Interviewer: What is the target?

Designer: Methylmalonyl-CoA epimerase from an unclassified member of candidate division Zixibacteria, possibly just one domain. The site spans helices, strands and loops, and the binder is a nanobody.

Interviewer: Here are the sequences, numbered sequentially rather than by an antibody scheme.

Target: MIEKIAHIGIAVRDIEKHLSLYRDVMGMKVGERVKVPDQGVEVVFLETGDTKIELLQPLNEDANINKFLEKRGEGQHHICLEVDDIEAELRKLEENGIQLIDKKPRKGACGEMVAFLHPKSTGGVLIELEQKKK

Starting binder: QVQLQESGGGLVQAGGSLRLSCAAAGRMDSNWNIGWFRQAPGKEREFVGTMKWVTGSTYYADSVKGRFIISRDNAKNTVYLQMNSLKPEDTAVYYCAAEKFNEYGVSVESYWGQGTQVTVSS

Structure prediction before any mutation:
Amino acid sequence: MIEKIAHIGIAVRDIEKHLSLYRDVMGMKVGERVKVPDQGVEVVFLETGDTKIELLQPLNEDANINKFLEKRGEGQHHICLEVDDIEAELRKLEENGIQLIDKKPRKGACGEMVAFLHPKSTGGVLIELEQKKK
Amino acid sequence: QVQLQESGGGLVQAGGSLRLSCAAAGRMDSNWNIGWFRQAPGKEREFVGTMKWVTGSTYYADSVKGRFIISRDNAKNTVYLQMNSLKPEDTAVYYCAAEKFNEYGVSVESYWGQGTQVTVSS
């Protein structure tokens, strides 16, 4: 079952520039900041009630997320949905003809099991599933 | 479709060096990275370093930065991992992986070698 929106990811060129808005003006609490080298990003979480905003910054000029930034600019990158059983949700999605990027879960930025749906099946929205902690 | 085969693993004393090779077969373009991962017994697989296939630009995990160097033979489809100043905690099975990324920067295809054992004795 889909439990909640875990976070909304926003692609940015410079996390510190955006923290001047979210942290310093809007007063949001800055959570965990993590380098995710295999994805070529550094991320920071901003806490907001039961969900989070995740700012994603490229680690360098050659990080693969730069292609997104060049084509679409800074902005909303993905929606992450928390699920109770990620493998069951993936099976259900596949059985219903939904295209998946990940047929099996992979490890996400904070060590949680995650999987991406293909944007062709979602109206162009990058959807991430994240396994609920126990 | 990409095929990968690692070689060059073995036993080495702490402080020593070892060079791993990854022979790649298949077509890769500007959307591909080729890199190295490792898995120690009882631990999850972890990122070591990666190289953009076309540009040769590299990025490393903090734990190996300055000690490990990824390089490519331009005349061959072979990628190397030069491991210097080895520590016992570098003991793991090392995997070569090729990954294709989409316009969101998300890996959409991945191909893995069978792995090669590296053991660093104290």

How do they meet?

Designer: The binder's CDR2 lies by target Pro37 and Asp62, while CDR3 reaches target Phe68, Ile101 and Phe116. Every structure and binding effect here is computed, not measured.

Interviewer: Binder Ser57 in CDR2 hydrogen-bonds to target Asp62, and Ser107 in CDR3 bonds through its backbone to target Arg106. What would you anticipate from S57G+S107R?

Designer: A predicted improvement, making this the running best. Gly57 only grazes Asp62, and Arg107 keeps the backbone bond but brings like charges together. These contacts don't explain the gain.

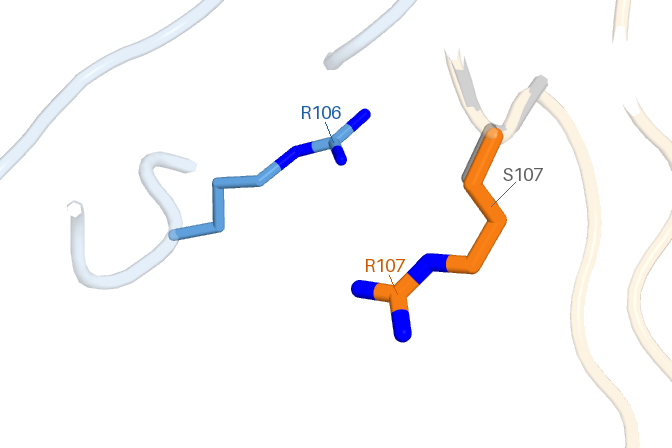
S107R beside target Arg106, with the old side chain gray, the new one orange and target residues blue. These views use one predicted model apiece and draw its polar contacts as dashes; the text goes by what most predictions agree on, which may be fewer bonds.

Interviewer: Binder Glu99 in CDR3 has no steady contact. Could E99R weaken the predicted interaction?

Designer: Unlikely; it is expected to strengthen it, and it carries forward. Arg99 hydrogen-bonds to target Asp38's backbone, while binder Phe37 meets Asp38 and Thr55 bonds to target Asp62. A positive charge probably suits this acidic neighborhood.

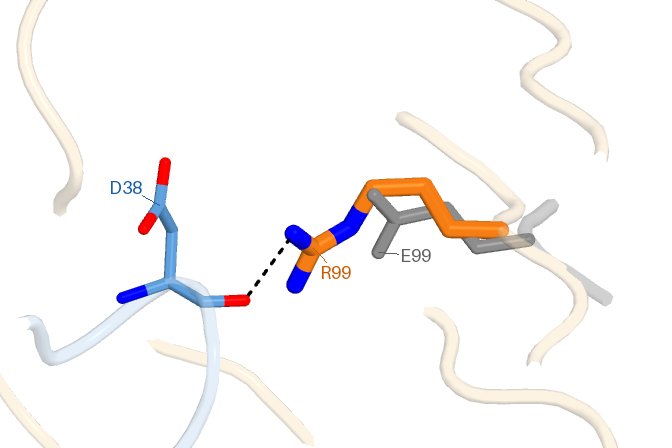
E99R with target Asp38.

Interviewer: Binder Val106 in CDR3 rests against target Ile101 and Phe116. I claim V106Q is predicted to bind better than the running best. Agree?

Designer: Disagree; predicted binding is far worse. Gln106 touches target Phe116 and Leu126 but leaves Ile101, and binder Thr55 loses its bond. A polar amide probably fits this hydrophobic patch poorly.

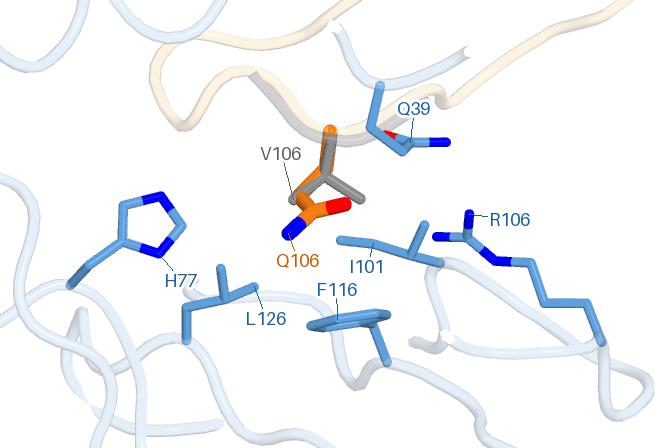
V106Q among target Ile101, Phe116 and Leu126.

Interviewer: Besides Val106 on that patch, binder Phe101 touches target Asn64, and Glu103 shares a backbone hydrogen bond with target Phe68. Would F101Q+E103K+V106W be expected to raise or lower binding?

Designer: The prediction is a sharp drop. No reliable binding arrangement emerges, so the responsible mutation is unclear.

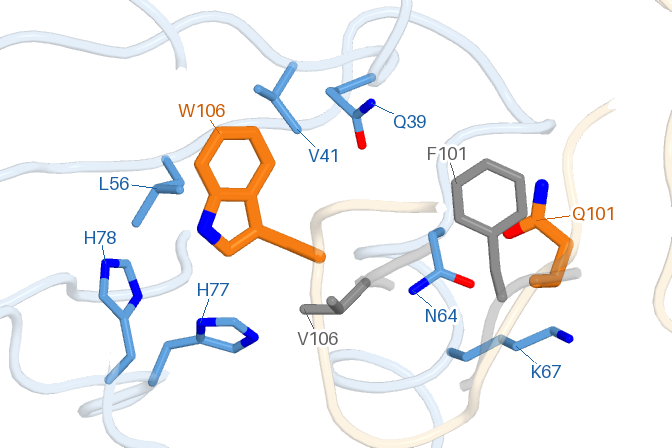
V106W and F101Q near target Gln39, Asn64, Lys67 and His77.

Interviewer: Binder Tyr59 in CDR2 lies against target Pro37 and Leu59, Phe101 against target Asn64, and Asn102 skims target Ile101. What about Y59M+F101L+N102H?

Designer: A large predicted decline. The binder's placement becomes uncertain, perhaps from losing aromatic surfaces, though no mutation is isolated.

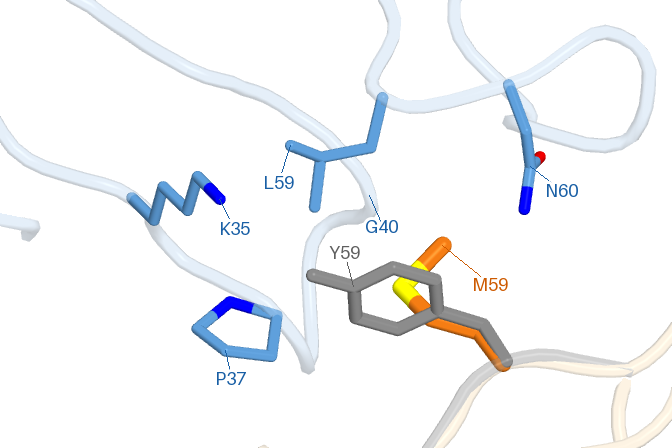
Y59M, overlaid on the earlier design's pose, near target Pro37 and Leu59.

Interviewer: Binder Gly57 and Asn102 only brush target Asp62 and Ile101, respectively. Could G57N+N102G weaken predicted binding?

Designer: Yes, it likely does. Asn57 hydrogen-bonds to Asp62, Gly102 has no steady contact, and binder Arg99 and Arg107 form salt bridges with target Asp38. But Asp38 loses its backbone bond to Arg99 and its contact with binder Phe47, and Glu103's bond to target Phe68 goes. Those losses may outweigh the gains.

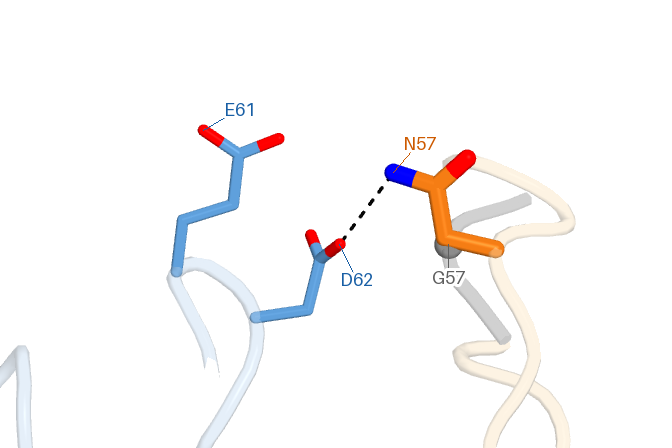
G57N beside target Glu61 and Asp62.

Interviewer: Binder Tyr104 in CDR3 nestles among target Phe68, Arg72, His77, Pro119 and Leu126, hydrogen-bonding to Arg72, His77 and Gly124. Change it along with Gly57, by target Asp62, and Tyr59, on target Pro37. I claim G57Y+Y59K+Y104N improves predicted binding.

Designer: I disagree; it is predicted to be far worse, with no trustworthy docking. Removing the ring from that pocket is a plausible cause, but the other mutations may contribute.

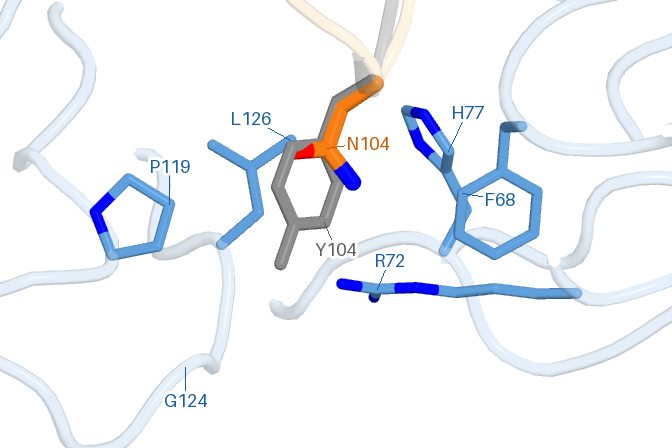
Y104N among target Phe68, Arg72, His77 and Pro119.

Interviewer: Binder Lys52 in CDR2 touches target Asp62, Tyr59 touches target Pro37 and Leu59, and Arg107 lies against target Arg106. Would K52R+Y59R+R107T raise or lower predicted binding?

Designer: Raise it, most likely, giving a new running best. Arg52 stays on Asp62. Arg59 hydrogen-bonds to the backbone of target Pro37, Asp38 and Asp62 and touches Gly40. Thr107 keeps the backbone bond without the repulsion. Binder Arg99 switches to a salt bridge with Asp38, and Gly105 bonds to target Asn64. The new bonds and relieved repulsion may both help.

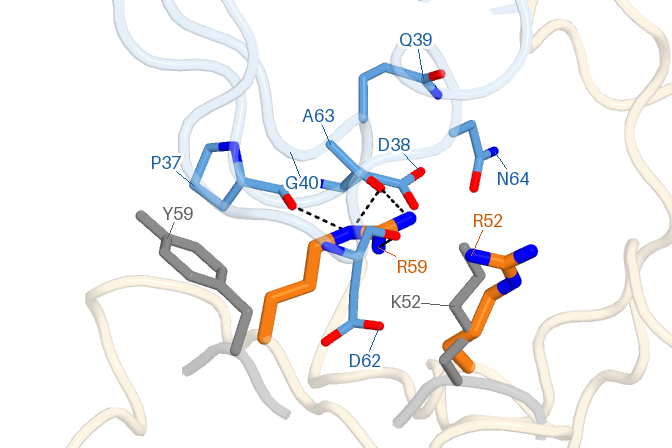
Y59R and K52R near target Pro37, Asp38, Gly40 and Asp62.

Interviewer: With binder Arg59 holding the target's backbone, what would you expect from R59K?

Designer: A steep predicted decline. Lys59 makes only glancing contacts, and binder Gly105 loses its bond. Charge alone seems insufficient: arginine's broad guanidinium can bridge backbone carbonyls that lysine's amine apparently cannot.

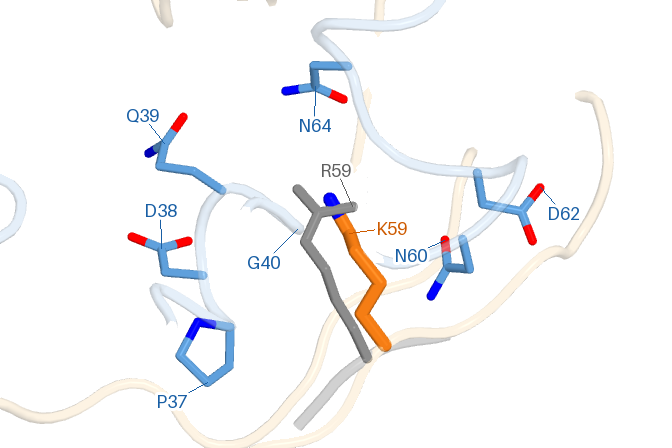
R59K near target Pro37, Asp38, Gly40 and Asp62.

Interviewer: Binder Tyr104 still sits in its pocket, bonded to target Arg72, His77 and Gly124. Could Y104F weaken modelled binding?

Designer: Unlikely; it should stay similar, and the running best stands. Phe104 keeps the packing and its backbone bond to His77 but loses the bonds to Arg72 and Gly124. The hydroxyl appears dispensable.

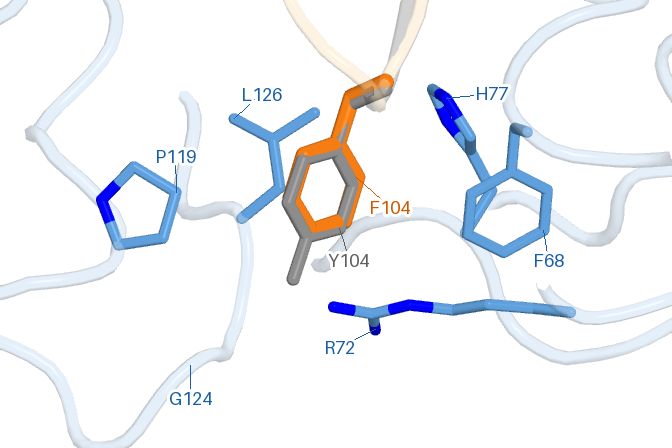
Y104F among target Phe68, Arg72, His77 and Gly124.

Interviewer: Binder Phe101 now leans on target Asn64 and Lys67. My claim is that F101S is predicted to bind better.

Designer: No, the prediction is far worse. Ser101 reaches only Asn64, and binder Thr55 and Gly105 lose their bonds, although Arg52 gains one to Asn64. The ring probably covers this surface and steadies CDR3.

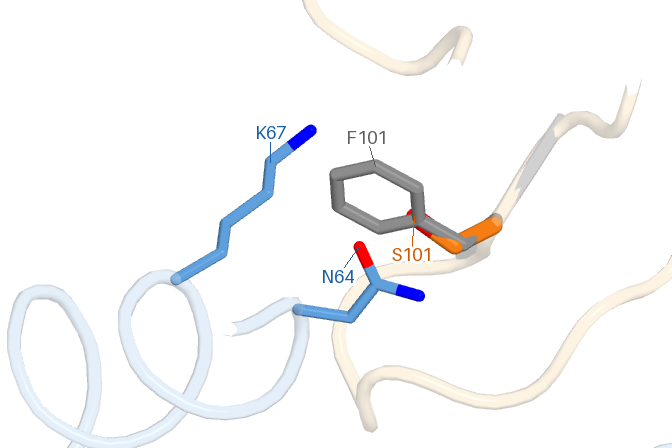
F101S with target Asn64 and Lys67.

Interviewer: Binder Arg52 touches target Asp62, Arg59 holds the target's backbone, and Gly105's backbone bonds to target Asn64. Is R52Y+R59K+G105R predicted to raise or lower binding?

Designer: It is expected to lower it greatly, and the complex can't be modelled with confidence. R59K alone may account for that, so the others can't be judged.

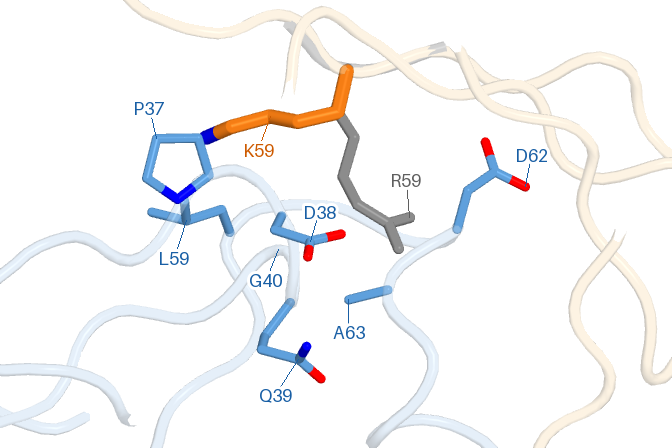
R59K, overlaid on the earlier design's pose, near target Pro37, Asp38 and Asp62.

Interviewer: Binder Val106 now contacts target Ile101, Phe116 and Leu126. What do you anticipate from V106I?

Designer: Essentially no predicted change, so valine stays. Ile106 touches the same residues, suggesting that either branched hydrophobic side chain serves.

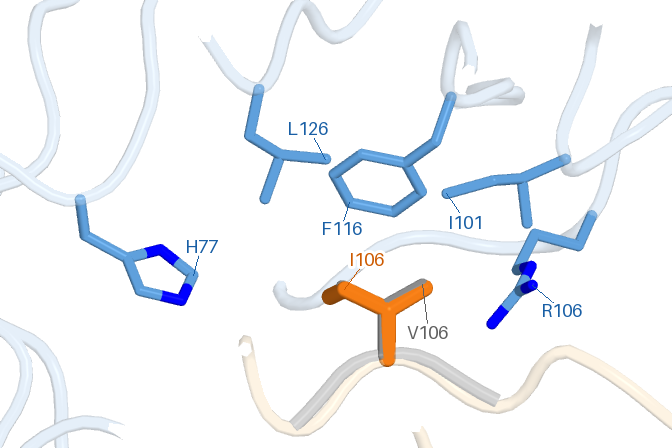
V106I among target Ile101, Phe116 and Leu126.

Interviewer: Binder Asn31 in CDR1 hydrogen-bonds to target Lys67, while Asn102 skims Lys67 and target Ile101. Could N31R+N102D weaken computed binding?

Designer: Yes, that is the prediction. Arg31 loses the bond and hardly reaches Lys67, while Asp102 stays peripheral. Arginine near lysine may be unfavorable, but neither mutation is isolated.

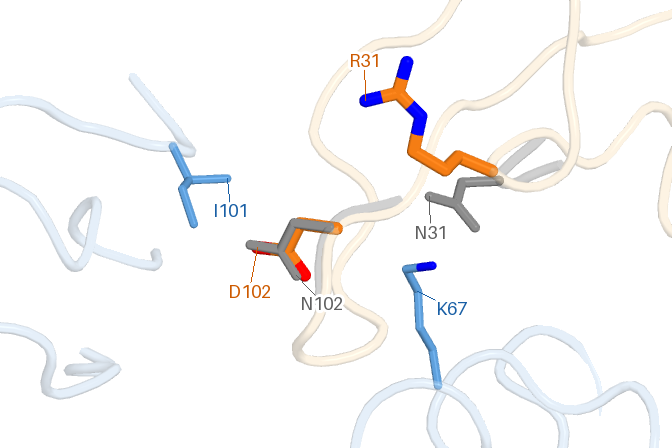
N31R and N102D with target Lys67 and Ile101.

Interviewer: Take binder Asn31 again, bonded to and resting on target Lys67. I claim N31F improves modelled binding.

Designer: I disagree; it is predicted to be about equal and isn't kept. Phe31 lies against Lys67, and binder Ser30 supplies a hydrogen bond to it, perhaps compensating.

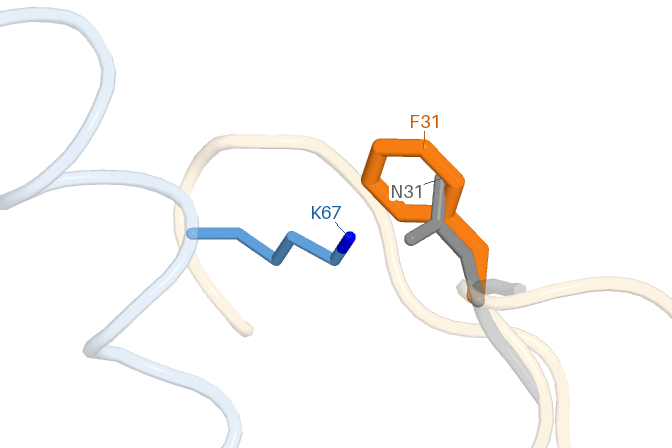
N31F beside target Lys67.

Interviewer: Binder Phe101 covers target Asn64 and Lys67, and Tyr104 fills the pocket by target Phe68. Would F101Y+Y104E be expected to raise or lower binding?

Designer: Lower it, the predictions say. Tyr101 loses Lys67. Glu104 forms a salt bridge with target Arg72 but gives up packing against Phe68, His77 and Pro119. The charge pair probably can't replace a ring, though F101Y may share the blame.

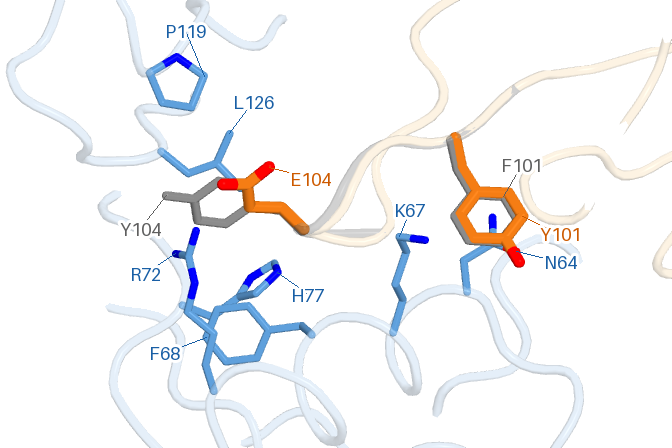
Y104E and F101Y near target Asn64, Lys67, Phe68 and Arg72.

Interviewer: Binder Asn33 in CDR1 and the backbone of Gly105 both bond to target Asn64. What would N33R+G105N do?

Designer: Predicted binding falls sharply. Arg33 adds a salt bridge with target Asp62, and Asn105 bonds to target Gln39's backbone. However, binder Thr55 and Arg59 lose their bonds to Asp62, and Glu103 its bond to target Phe68. The added bulk may displace established contacts.

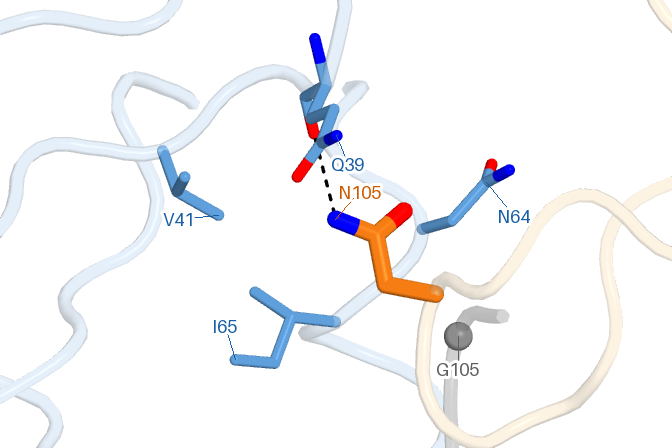
G105N near target Gln39, Asn64 and Ile65.

Interviewer: Binder Val106 and Val108 both touch target Ile101, with Val106 also on Phe116 and Leu126. Could V106A+V108S weaken predicted binding?

Designer: Yes, it is expected to. Ala106 has no steady contact, Ser108 scarcely reaches Ile101, and binder Thr107 loses its bond to target Arg106. The smaller side chains probably leave the hydrophobic patch uncovered.

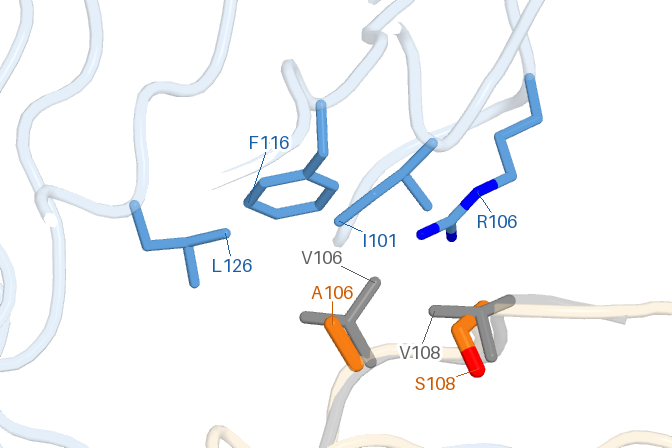
V106A and V108S near target Ile101, Arg106, Phe116 and Leu126.

Interviewer: Which design is best overall?

Designer: The one carrying K52R+S57G+Y59R+E99R+S107T relative to the start. Its predicted binding is far better, with a confidently modelled interface.

Final binder: QVQLQESGGGLVQAGGSLRLSCAAAGRMDSNWNIGWFRQAPGKEREFVGTMRWVTGGTRYADSVKGRFIISRDNAKNTVYLQMNSLKPEDTAVYYCAARKFNEYGVTVESYWGQGTQVTVSS

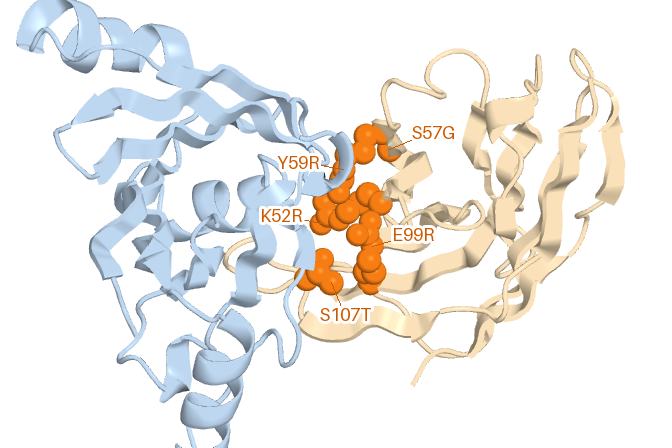
The final complex, with the target pale blue, the binder pale orange and side chains that differ from the start as orange spheres.

Interviewer: So what does this target want?

Designer: The predictions favor arginine at binder position 59, gripping the backbone of target Pro37, Asp38 and Asp62, and at 99, pairing with Asp38. In CDR3 they favor phenylalanine at 101 against target Asn64 and Lys67, tyrosine or phenylalanine at 104 in the Phe68 pocket, and valine or isoleucine at 106 on target Ile101, Phe116 and Leu126. Keeping Gly105 and Val108 looks prudent, though they change only in combinations. Binder position 31 accepts asparagine or phenylalanine.

They disfavor lysine at 59, serine at 101, glutamine at 106, and new polar contacts that come at the cost of existing packing or backbone bonds.